# Editing a minibinder against Halorhodospira glutaredoxin 2

The target was glutaredoxin 2 from Halorhodospira.

Target sequence: MTRSVTLYGTSGCHLCEEARELIDRYAVYTALQVHEADVLEHFPDTPELQERIPFLESEQIGSRLFWPFDTADLHQWLQGGMST

Starting minibinder: MSQEEKFKLLEKLLDKEEEELVNKLKDEKKKEAAKEAFENAKKMVKRLRKKGRTAELAIRGVIILAKANLSRIPEIAEEALKRLERIKEKIKSQ

Co-folded model of the target and the binder:
């Protein structure tokens, strides 16, 4: 089954673009569905999350992966959801 | 102060701080980086205003965007962030 993750960021964010590029490179080799969402729209009252963009979230894994991360970090995080 | 009045103040202050920072810089690449950063800030403010969000959220989003985008030019980022923090305090005190 294809994993689904959401990348939280905001329009015009260079680090968010870097994170998306890394995720896309990983997804070449692994079935991964990536959704993007704006942290200011989805978490308007949570400055702690807004200040930590970009980050990944998955309901299946039940946790968040905060930038910076590399493909090994991403792989390990996705494996955590597979063990539950 | 109404949210409409706060947004008008925020946009005015962003224009003022952009002009002051750009005029202070001598390096043309730094001038262009500052102009681009403030252009991105103004786009974010316009978007959040259109969506009915608060000016307080908008200036916080601008600061977050500046932190994310200006890491390559730390002396410009430091000065820009100081100016943006002053704007934030002015909006907050309204």
């Amino acid at each position: 089954m294809t994993r689904s993750v959401t990348l939280y960021g905001t329009s015009g964010c260079h680090l968010c673009e870097e994170a998306r590029e890394l995720i896309d490179r990983y997804a070449v080799y692994t079935a991964l569905q990536v959704h993007e969402a704006d942290v200011l729209e989805h978490f308007p009252d949570t400055p702690e999350l807004q200040e930590r963009i970009p980050f990944l979230e998955s309901e299946q894994i039940g946790s968040r992966l905060f930038w910076p991360f590399d493909t090994a970090d991403l792989h390990q995080w996705l494996q955590g959801g597979m063990s539950t | 102060m109404s949210q409409e009045e706060k947004f008008k103040l925020l946009e005015k202050l962003l224009d003022k701080e952009e002009e002051e920072l750009v005029n202070k810089l001598k390096d043309e690449k730094k001038k262009e980086a500052a102009k681009e950063a403030f252009e991105n800030a103004k786009k974010m403010v316009k978007r959040l205003r259109k969506k009915g969000r608060t000016a307080e959220l908008a200036i916080r989003g601008v600061i977050i965007l500046a932190k994310a985008n200006l890491s390559r030019i730390p002396e410009i980022a430091e000065e820009a962030l100081k100016r943006l923090e002053r704007i934030k305090e002015k909006i907050k005190s309204q």

All structures and effects on binding described here were computed predictions, not measurements.

## Round 1

The edit put asparagine in place of Ala68, which rested against target Leu15 from the binder's third helix. The predicted outcome was a gain of affinity, and this design became the current lead. Asn68 reached target Cys13 as well as Leu15, while binder Leu65 picked up target Thr10. The larger side chain probably filled space that alanine had left open.

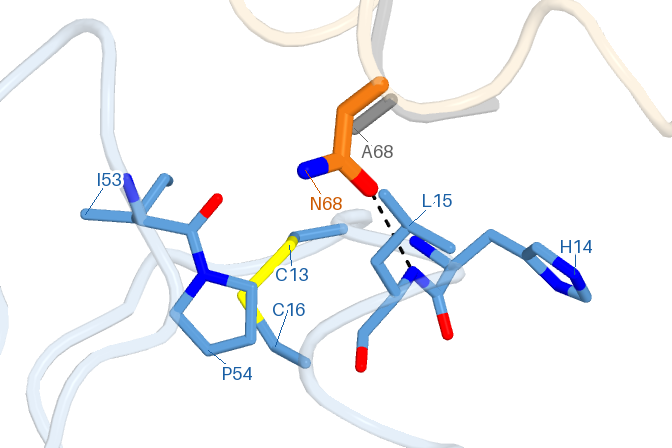
Asparagine (orange) in place of Ala68 (gray), with target residues including Cys13 and Leu15 in blue. Only one of the repeated predictions is pictured each time, with dashes for its possible hydrogen bonds; some don't hold up in repeat predictions, and the text doesn't count them.

## Round 2

The binder received asparagine in place of Glu20, histidine in place of Asn40 and alanine in place of Gly61. Only Gly61 had contacted the target, grazing Leu40. Together, the edits were predicted to hurt binding and were dropped.

His40 met target Gly12, but binder Arg47 switched from target Thr10 to Ser11, and binder Lys51 and Arg53 lost contacts with target Glu41. That loosening may have outweighed the new packing.

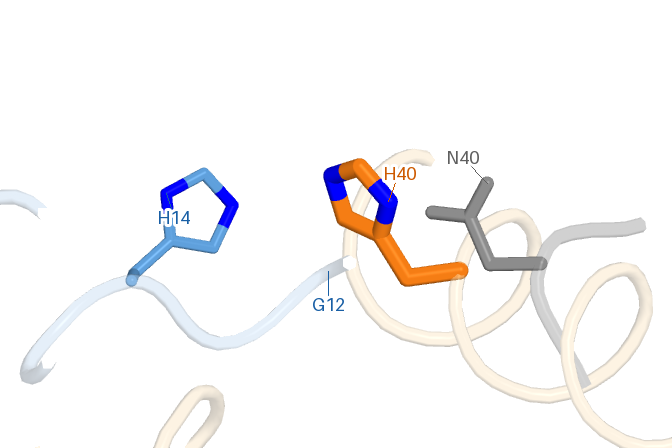
Histidine in place of Asn40, near target Gly12 and His14.

## Round 3

Phenylalanine went in place of Leu57, a third-helix residue lying against target Pro44. Following this edit, the target was expected to be bound about as well as by the current lead, which stayed.

The ring covered target Leu40 and Pro44, and binder Asn40 hydrogen-bonded to the target's Gly12 backbone. However, binder Arg47 and Arg53 let go of target Glu41, and Leu65 left target Thr10. Gains and losses apparently canceled.

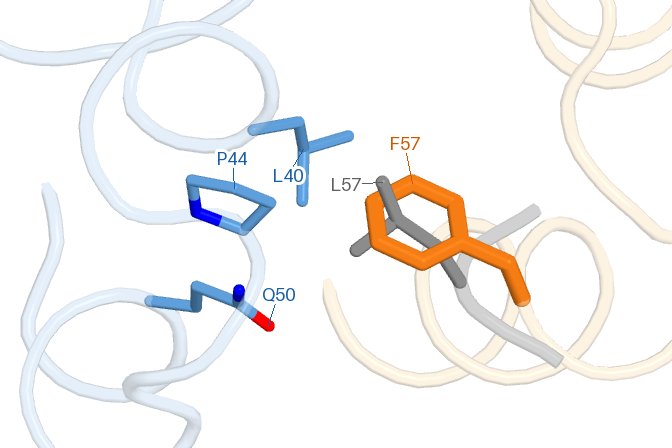
Phenylalanine in place of Leu57, beside target Leu40, Pro44 and Gln50.

## Round 4

This round tried methionine in place of Arg47, histidine in place of Arg60 and phenylalanine in place of Leu65. Arg47 had hydrogen-bonded to target Thr10 and formed salt bridges with Asp38 and Glu41. Arg60 had bonded to target Gln50 and the Pro44 backbone, while Leu65 covered target Thr10, Gly12 and Cys13.

By the prediction, the edits probably impaired binding severely, and they were discarded. No reliable complex emerged, so lost polar contacts and crowding at position 65 both remained possible causes.

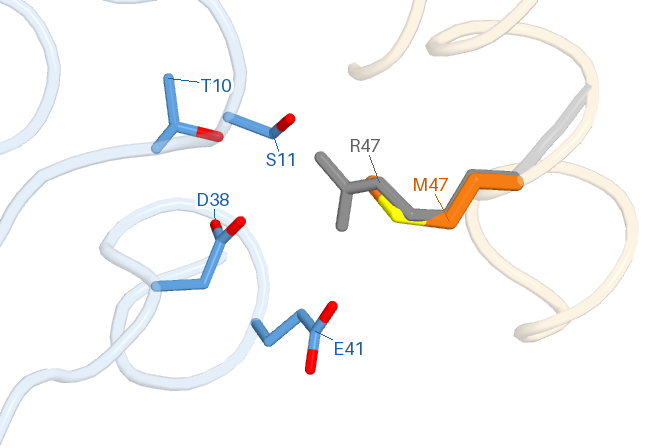
Methionine in place of Arg47, overlaid on the earlier pose near target Thr10, Asp38 and Glu41.

## Round 5

The edits were arginine in place of Leu48, asparagine in place of Arg60 and serine in place of Leu65. Leu48 had skimmed target Leu40, Arg60 had bonded to Pro44 and Gln50, and Leu65 had covered Thr10, Gly12 and Cys13.

The predicted outcome was a large loss of affinity, leaving the current lead unchanged. The binder could not be placed with confidence. Asparagine may have lacked arginine's reach, and serine offered little nonpolar surface.

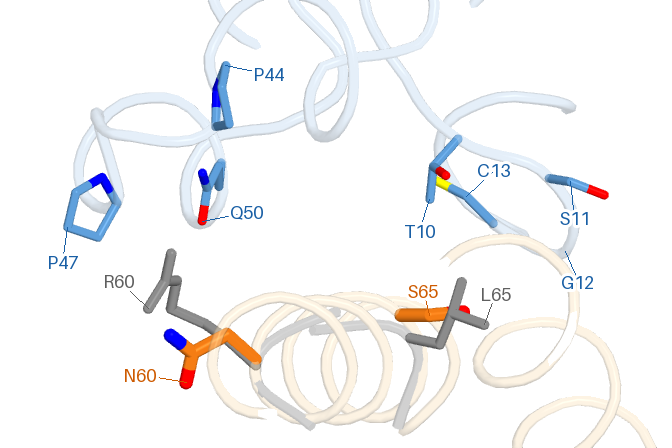
Serine in place of Leu65 and asparagine in place of Arg60, overlaid on the earlier pose near target Gly12, Cys13, Pro44 and Gln50.

## Round 6

The binder took leucine in place of Arg53, lysine in place of Ile64 and valine in place of Asn68. Arg53, in a loop, had bonded to the target's Glu41 backbone. Ile64 had lain against target Gln50, Glu51 and Ile53, and Asn68 against Cys13 and Leu15. The combination was predicted to hurt binding and was set aside.

Leu53 leaned on target Glu41. Lys64 bonded to the target's Glu51 backbone but left Gln50, and Val68 traded target Cys13 for His14. The new bonds perhaps failed to repay the lost packing.

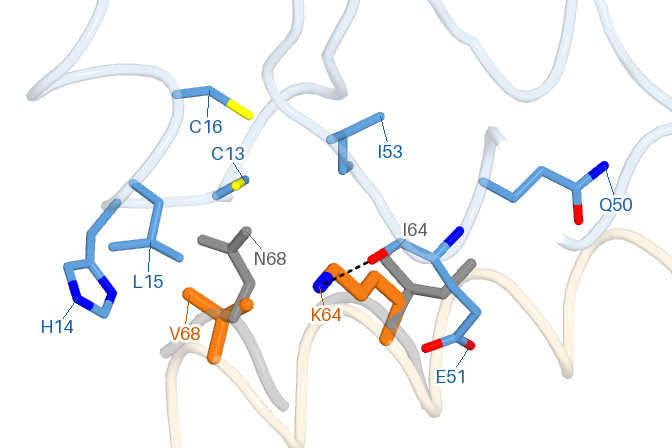
Lysine in place of Ile64 and valine in place of Asn68, near target His14, Leu15, Glu51 and Ile53.

## Round 7

Tyrosine went in place of Met44, threonine in place of Leu57 and methionine in place of Arg60. Met44, on the second helix, had nestled against target Thr10 and Leu40, while the other two engaged target Pro44, with Arg60 also reaching Gln50.

After these edits, the target was expected to be bound far more weakly than by the current lead, which stood. No trustworthy pose was found. Methionine could not reproduce arginine's hydrogen bonds, though tyrosine's bulk or threonine's polarity might also have mattered.

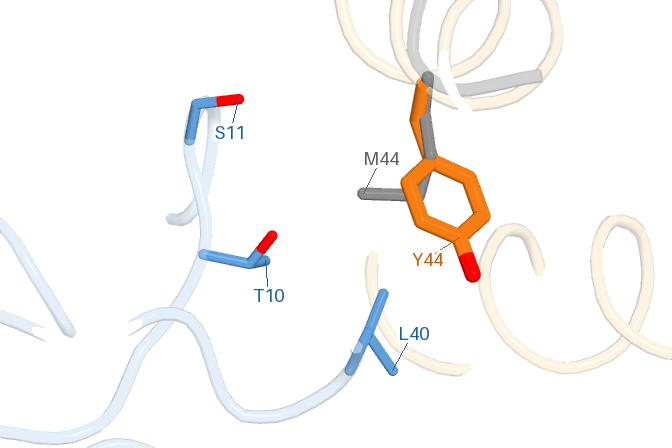
Tyrosine in place of Met44, near target Thr10, Ser11 and Leu40.

## Round 8

This variant had leucine in place of Met44, leucine in place of Arg53 and valine in place of Leu57. The old residues had contacted target Thr10 and Leu40, the Glu41 backbone, and Pro44, respectively. As modelled, the edits probably made little difference to binding, and they were not kept.

Leu44 retained target Leu40 but lost Thr10, Leu53 rested on target Glu41, and Val57 touched target Leu40 and Pro44. This patch seemed to accept various aliphatic side chains. Leucine's tolerance at position 53 also suggested that the loss in round 6 arose at position 64 or 68.

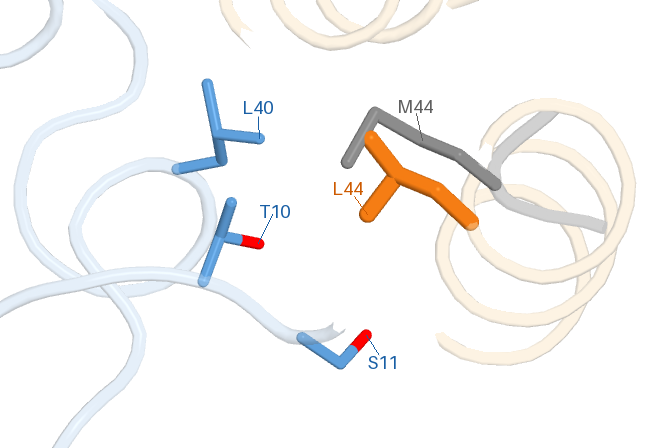
Leucine in place of Met44, near target Thr10, Ser11 and Leu40.

## Round 9

The edits were lysine in place of Arg49, phenylalanine in place of Leu57 and valine in place of Ser71. Of the old residues, only Leu57 had a steady partner, target Pro44. The predicted outcome was a gain of affinity, and all three edits entered the current lead.

Phe57 again spanned target Leu40 and Pro44, and Val71 brushed target Leu15, while Lys49 made no lasting contact. Binder Asn40 bonded to target Gly12, although Arg47 and Arg53 released target Glu41 and Arg60 released the Pro44 backbone. Since Phe57 alone had been neutral, the other edits presumably contributed, perhaps through valine's nonpolar surface near Leu15.

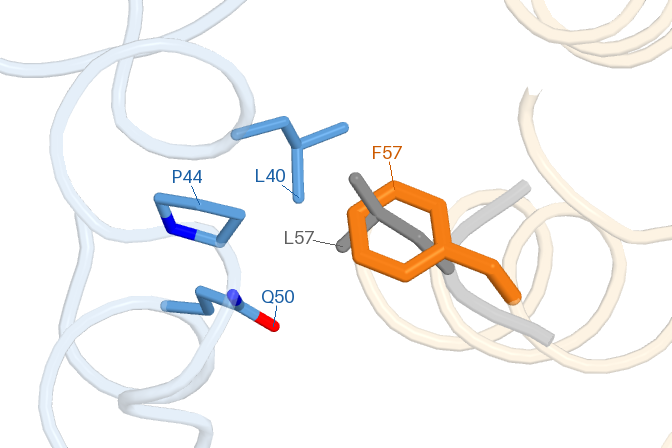
Phenylalanine in place of Leu57, with target Leu40, Pro44 and Gln50.

## Round 10

The second helix received histidine in place of Asn40, aspartate in place of Arg47 and leucine in place of Lys51. Asn40 had bonded to the target's Gly12 backbone, Arg47 to Thr10 and Asp38, and Lys51 had paired with Glu41. These edits were predicted to hurt binding greatly and were abandoned.

The binder shifted. His40 touched target Gly12 without a hydrogen bond, Asp47 and Leu51 found no stable partners, and binder Arg60 lost target Gln50. Removing positive charges and adding a negative one opposite target Asp38 and Glu41 was a likely cause.

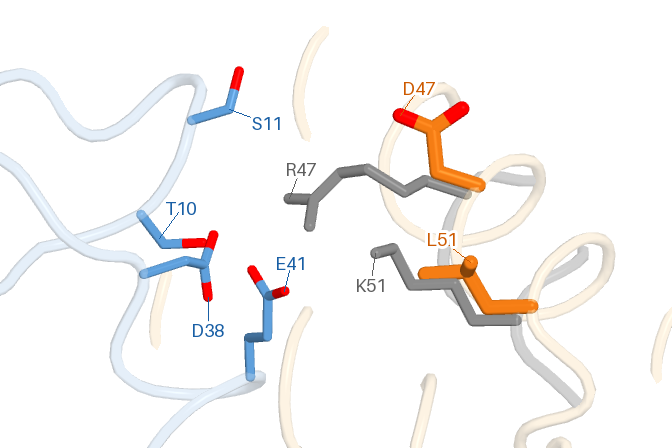
Aspartate in place of Arg47 and leucine in place of Lys51, near target Asp38 and Glu41.

## Round 11

Histidine went in place of Arg47, valine in place of Lys51 and aspartate in place of Phe57. The first two had formed salt bridges with target Asp38 and Glu41, respectively, and Phe57 had covered target Leu40 and Pro44.

Following these edits, the target was expected to be bound much more poorly than by the current lead, which remained. The pose was too uncertain to read. Plausibly, the edits both removed charge pairing and set a carboxylate against a nonpolar patch.

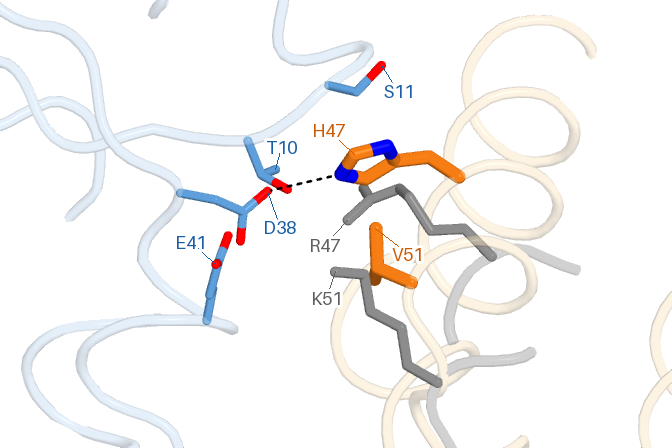
Histidine in place of Arg47 and valine in place of Lys51, near target Asp38 and Glu41.

## Round 12

This round put leucine in place of Ala34 and aspartate in place of Ala37, both on the second helix, and glutamate in place of Lys90 on the fourth. None had steadily touched the target. According to the prediction, the edits probably improved binding, and the variant became the current lead.

The new side chains also stayed clear of the target. Binder Arg53 settled against target Pro44, while hydrogen bonds from binder Asn40 to target Gly12 and from binder Arg72 to target His14 disappeared. The contacts did not explain the gain.

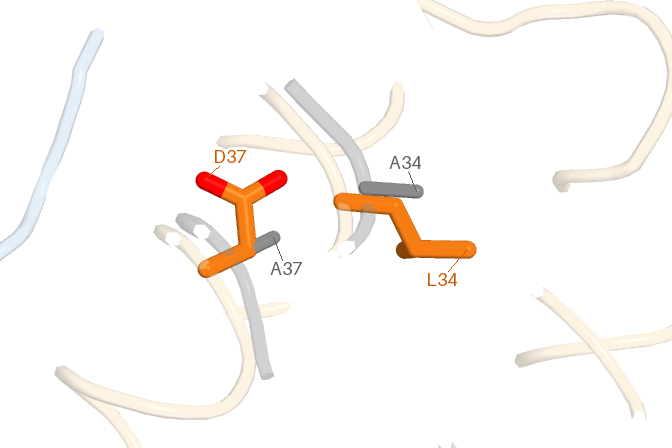
Leucine in place of Ala34 and aspartate in place of Ala37, with no target residue close enough to be drawn.

## Round 13

The edits were lysine in place of Arg47, methionine in place of Arg60 and lysine in place of Asn69. Arg47 by now only grazed target Thr10, Ser11 and Asp38. Arg60 bonded to target Gln50, and Asn69 to the backbone of target Gly12 and His14.

The predicted outcome was a steep loss of affinity, and the edits were rejected. No dependable complex was modelled. The disrupted hydrogen bonds at positions 60 and 69 seemed likelier causes than the conservative change at 47.

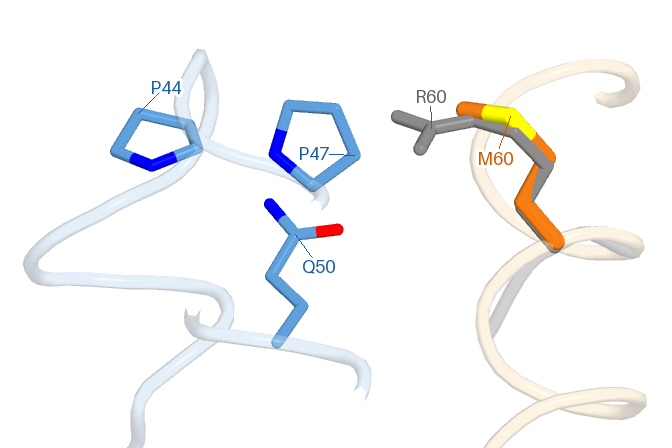
Methionine in place of Arg60, overlaid on the earlier pose near target Pro44, Pro47 and Gln50.

## Round 14

The binder received valine in place of Arg47, arginine in place of Leu48 and phenylalanine in place of Asn69. Arg47 and Leu48 had touched the target only lightly, whereas Asn69 bonded to its backbone at Gly12 and His14.

This set was predicted to hurt binding badly and was not retained. It yielded no convincing pose. Phenylalanine could not replace the amide's hydrogen bonds, although its effect was not isolated.

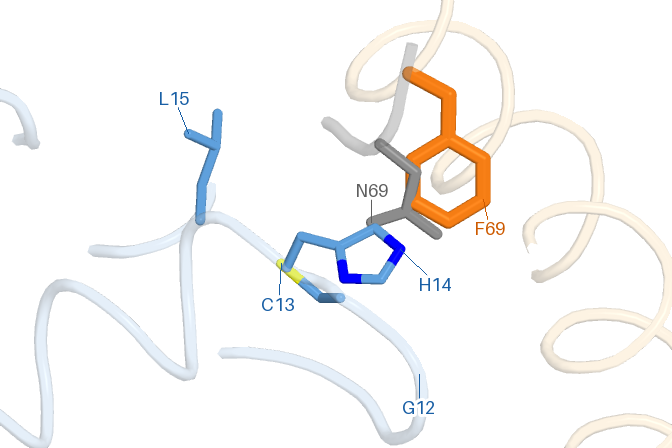
Phenylalanine in place of Asn69, near target Gly12, Cys13, His14 and Leu15.

## Round 15

The sole edit was asparagine in place of Leu65, which lay against target Gly12 and Cys13. Afterward, the target was expected to be bound less well than by the current lead, so leucine stayed.

Asn65 kept target Cys13 and bonded to the Ser11 backbone, but no longer covered Gly12. Binder Val71 also lost target Leu15. With the two side chains similar in size, nonpolar packing appeared to be worth more here than an added hydrogen bond.

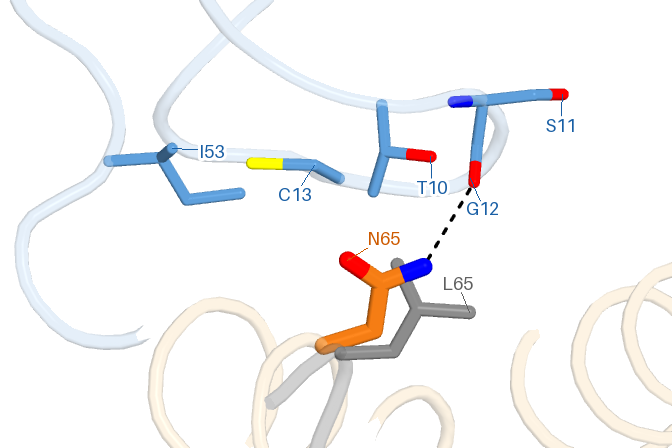
Asparagine in place of Leu65, beside target Ser11, Gly12 and Cys13.

## Round 16

Lysine went in place of Arg47, which skimmed target Thr10, Ser11 and Asp38. The fourth helix took lysine in place of Arg86 and glutamate in place of Lys92, neither a steady contact. In the model, these edits probably left binding about the same, and they were not adopted.

Lys47 formed a salt bridge with target Glu41, while the other two stayed out of contact. Either basic residue seemed acceptable at position 47, which pointed to positions 60 and 69 for the loss in round 13.

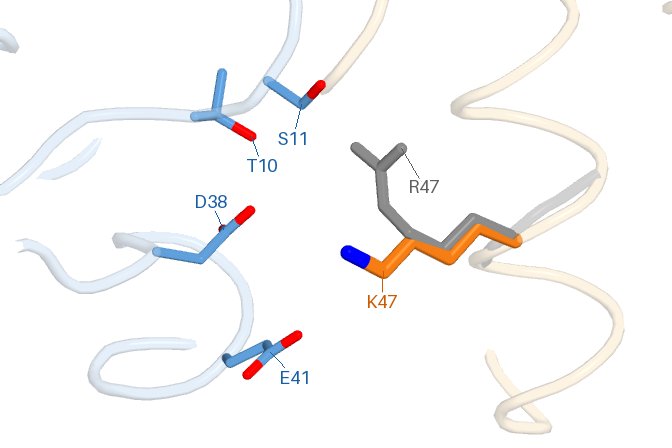
Lysine in place of Arg47, near target Thr10, Ser11, Asp38 and Glu41.

## Round 17

The edits were histidine in place of Leu48, proline in place of Ile64 and phenylalanine in place of Asn68. Leu48 had brushed target Leu40, Ile64 had rested on Gln50 and Ile53, and Asn68 on Cys13 and Leu15.

The predicted outcome was a large loss of affinity, and the current lead stood. No credible pose resulted. Proline may have distorted the third helix, and phenylalanine may have been too bulky for position 68.

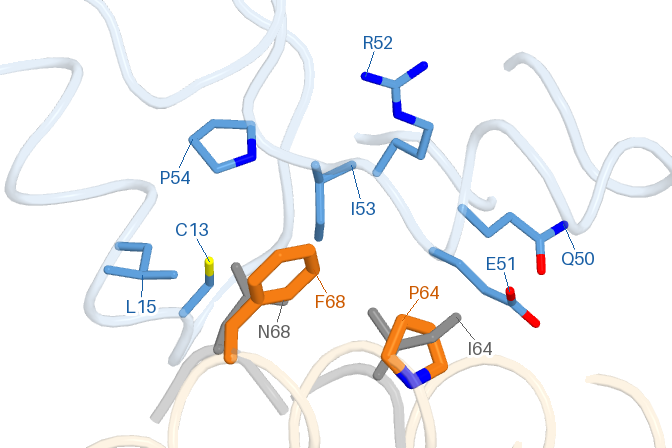
Phenylalanine in place of Asn68 and proline in place of Ile64, near target Cys13, Leu15, Gln50 and Ile53.

## The best design

The best design came from round 12 and carried Leu34, Asp37, Lys49, Phe57, Asn68, Val71 and Glu90. It was predicted, with a confidently modelled interface, to bind far better than the starting minibinder.

Final sequence: MSQEEKFKLLEKLLDKEEEELVNKLKDEKKKEALKEDFENAKKMVKRLKKKGRTAEFAIRGVIILAKNNLVRIPEIAEEALKRLERIKEEIKSQ

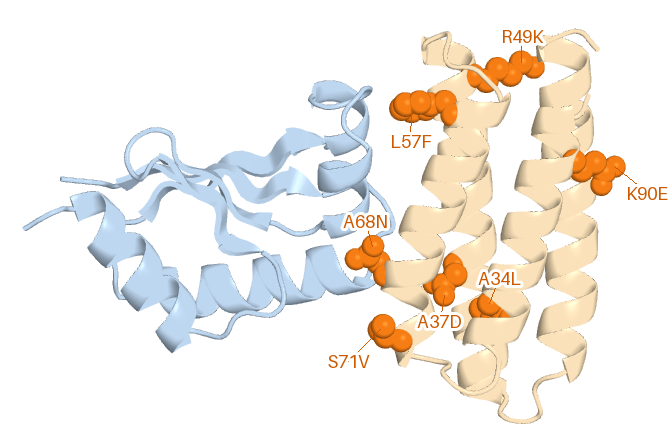
The final complex, with the target pale blue, the binder pale orange and side chains that differ from the start as orange spheres.

## What this target wants from a binder

Along the target's Gly12 to Leu15 stretch, the predictions favored nonpolar leucine at binder position 65 and asparagine rather than alanine at 68, each supported by a single edit. Asn69 bonded to the target backbone there, with Asn40, Val71 and Arg72 packing alongside.

Over target Leu40 and Pro44, they favored nonpolar side chains at binder positions 44 and 57, with some freedom of shape. Binder Ile64 covered target Gln50 and Ile53, and Arg60 supplied a long hydrogen-bond donor to Gln50. Opposite target Asp38 and Glu41, they favored positive charge, with Lys51 and either arginine or lysine at 47.

The predictions argued against a polar residue at 65 and, less firmly because those edits came in groups, against replacing Arg60 or Asn69, acids at 47 or 57, proline at 64 and bulky rings at 65 or 68.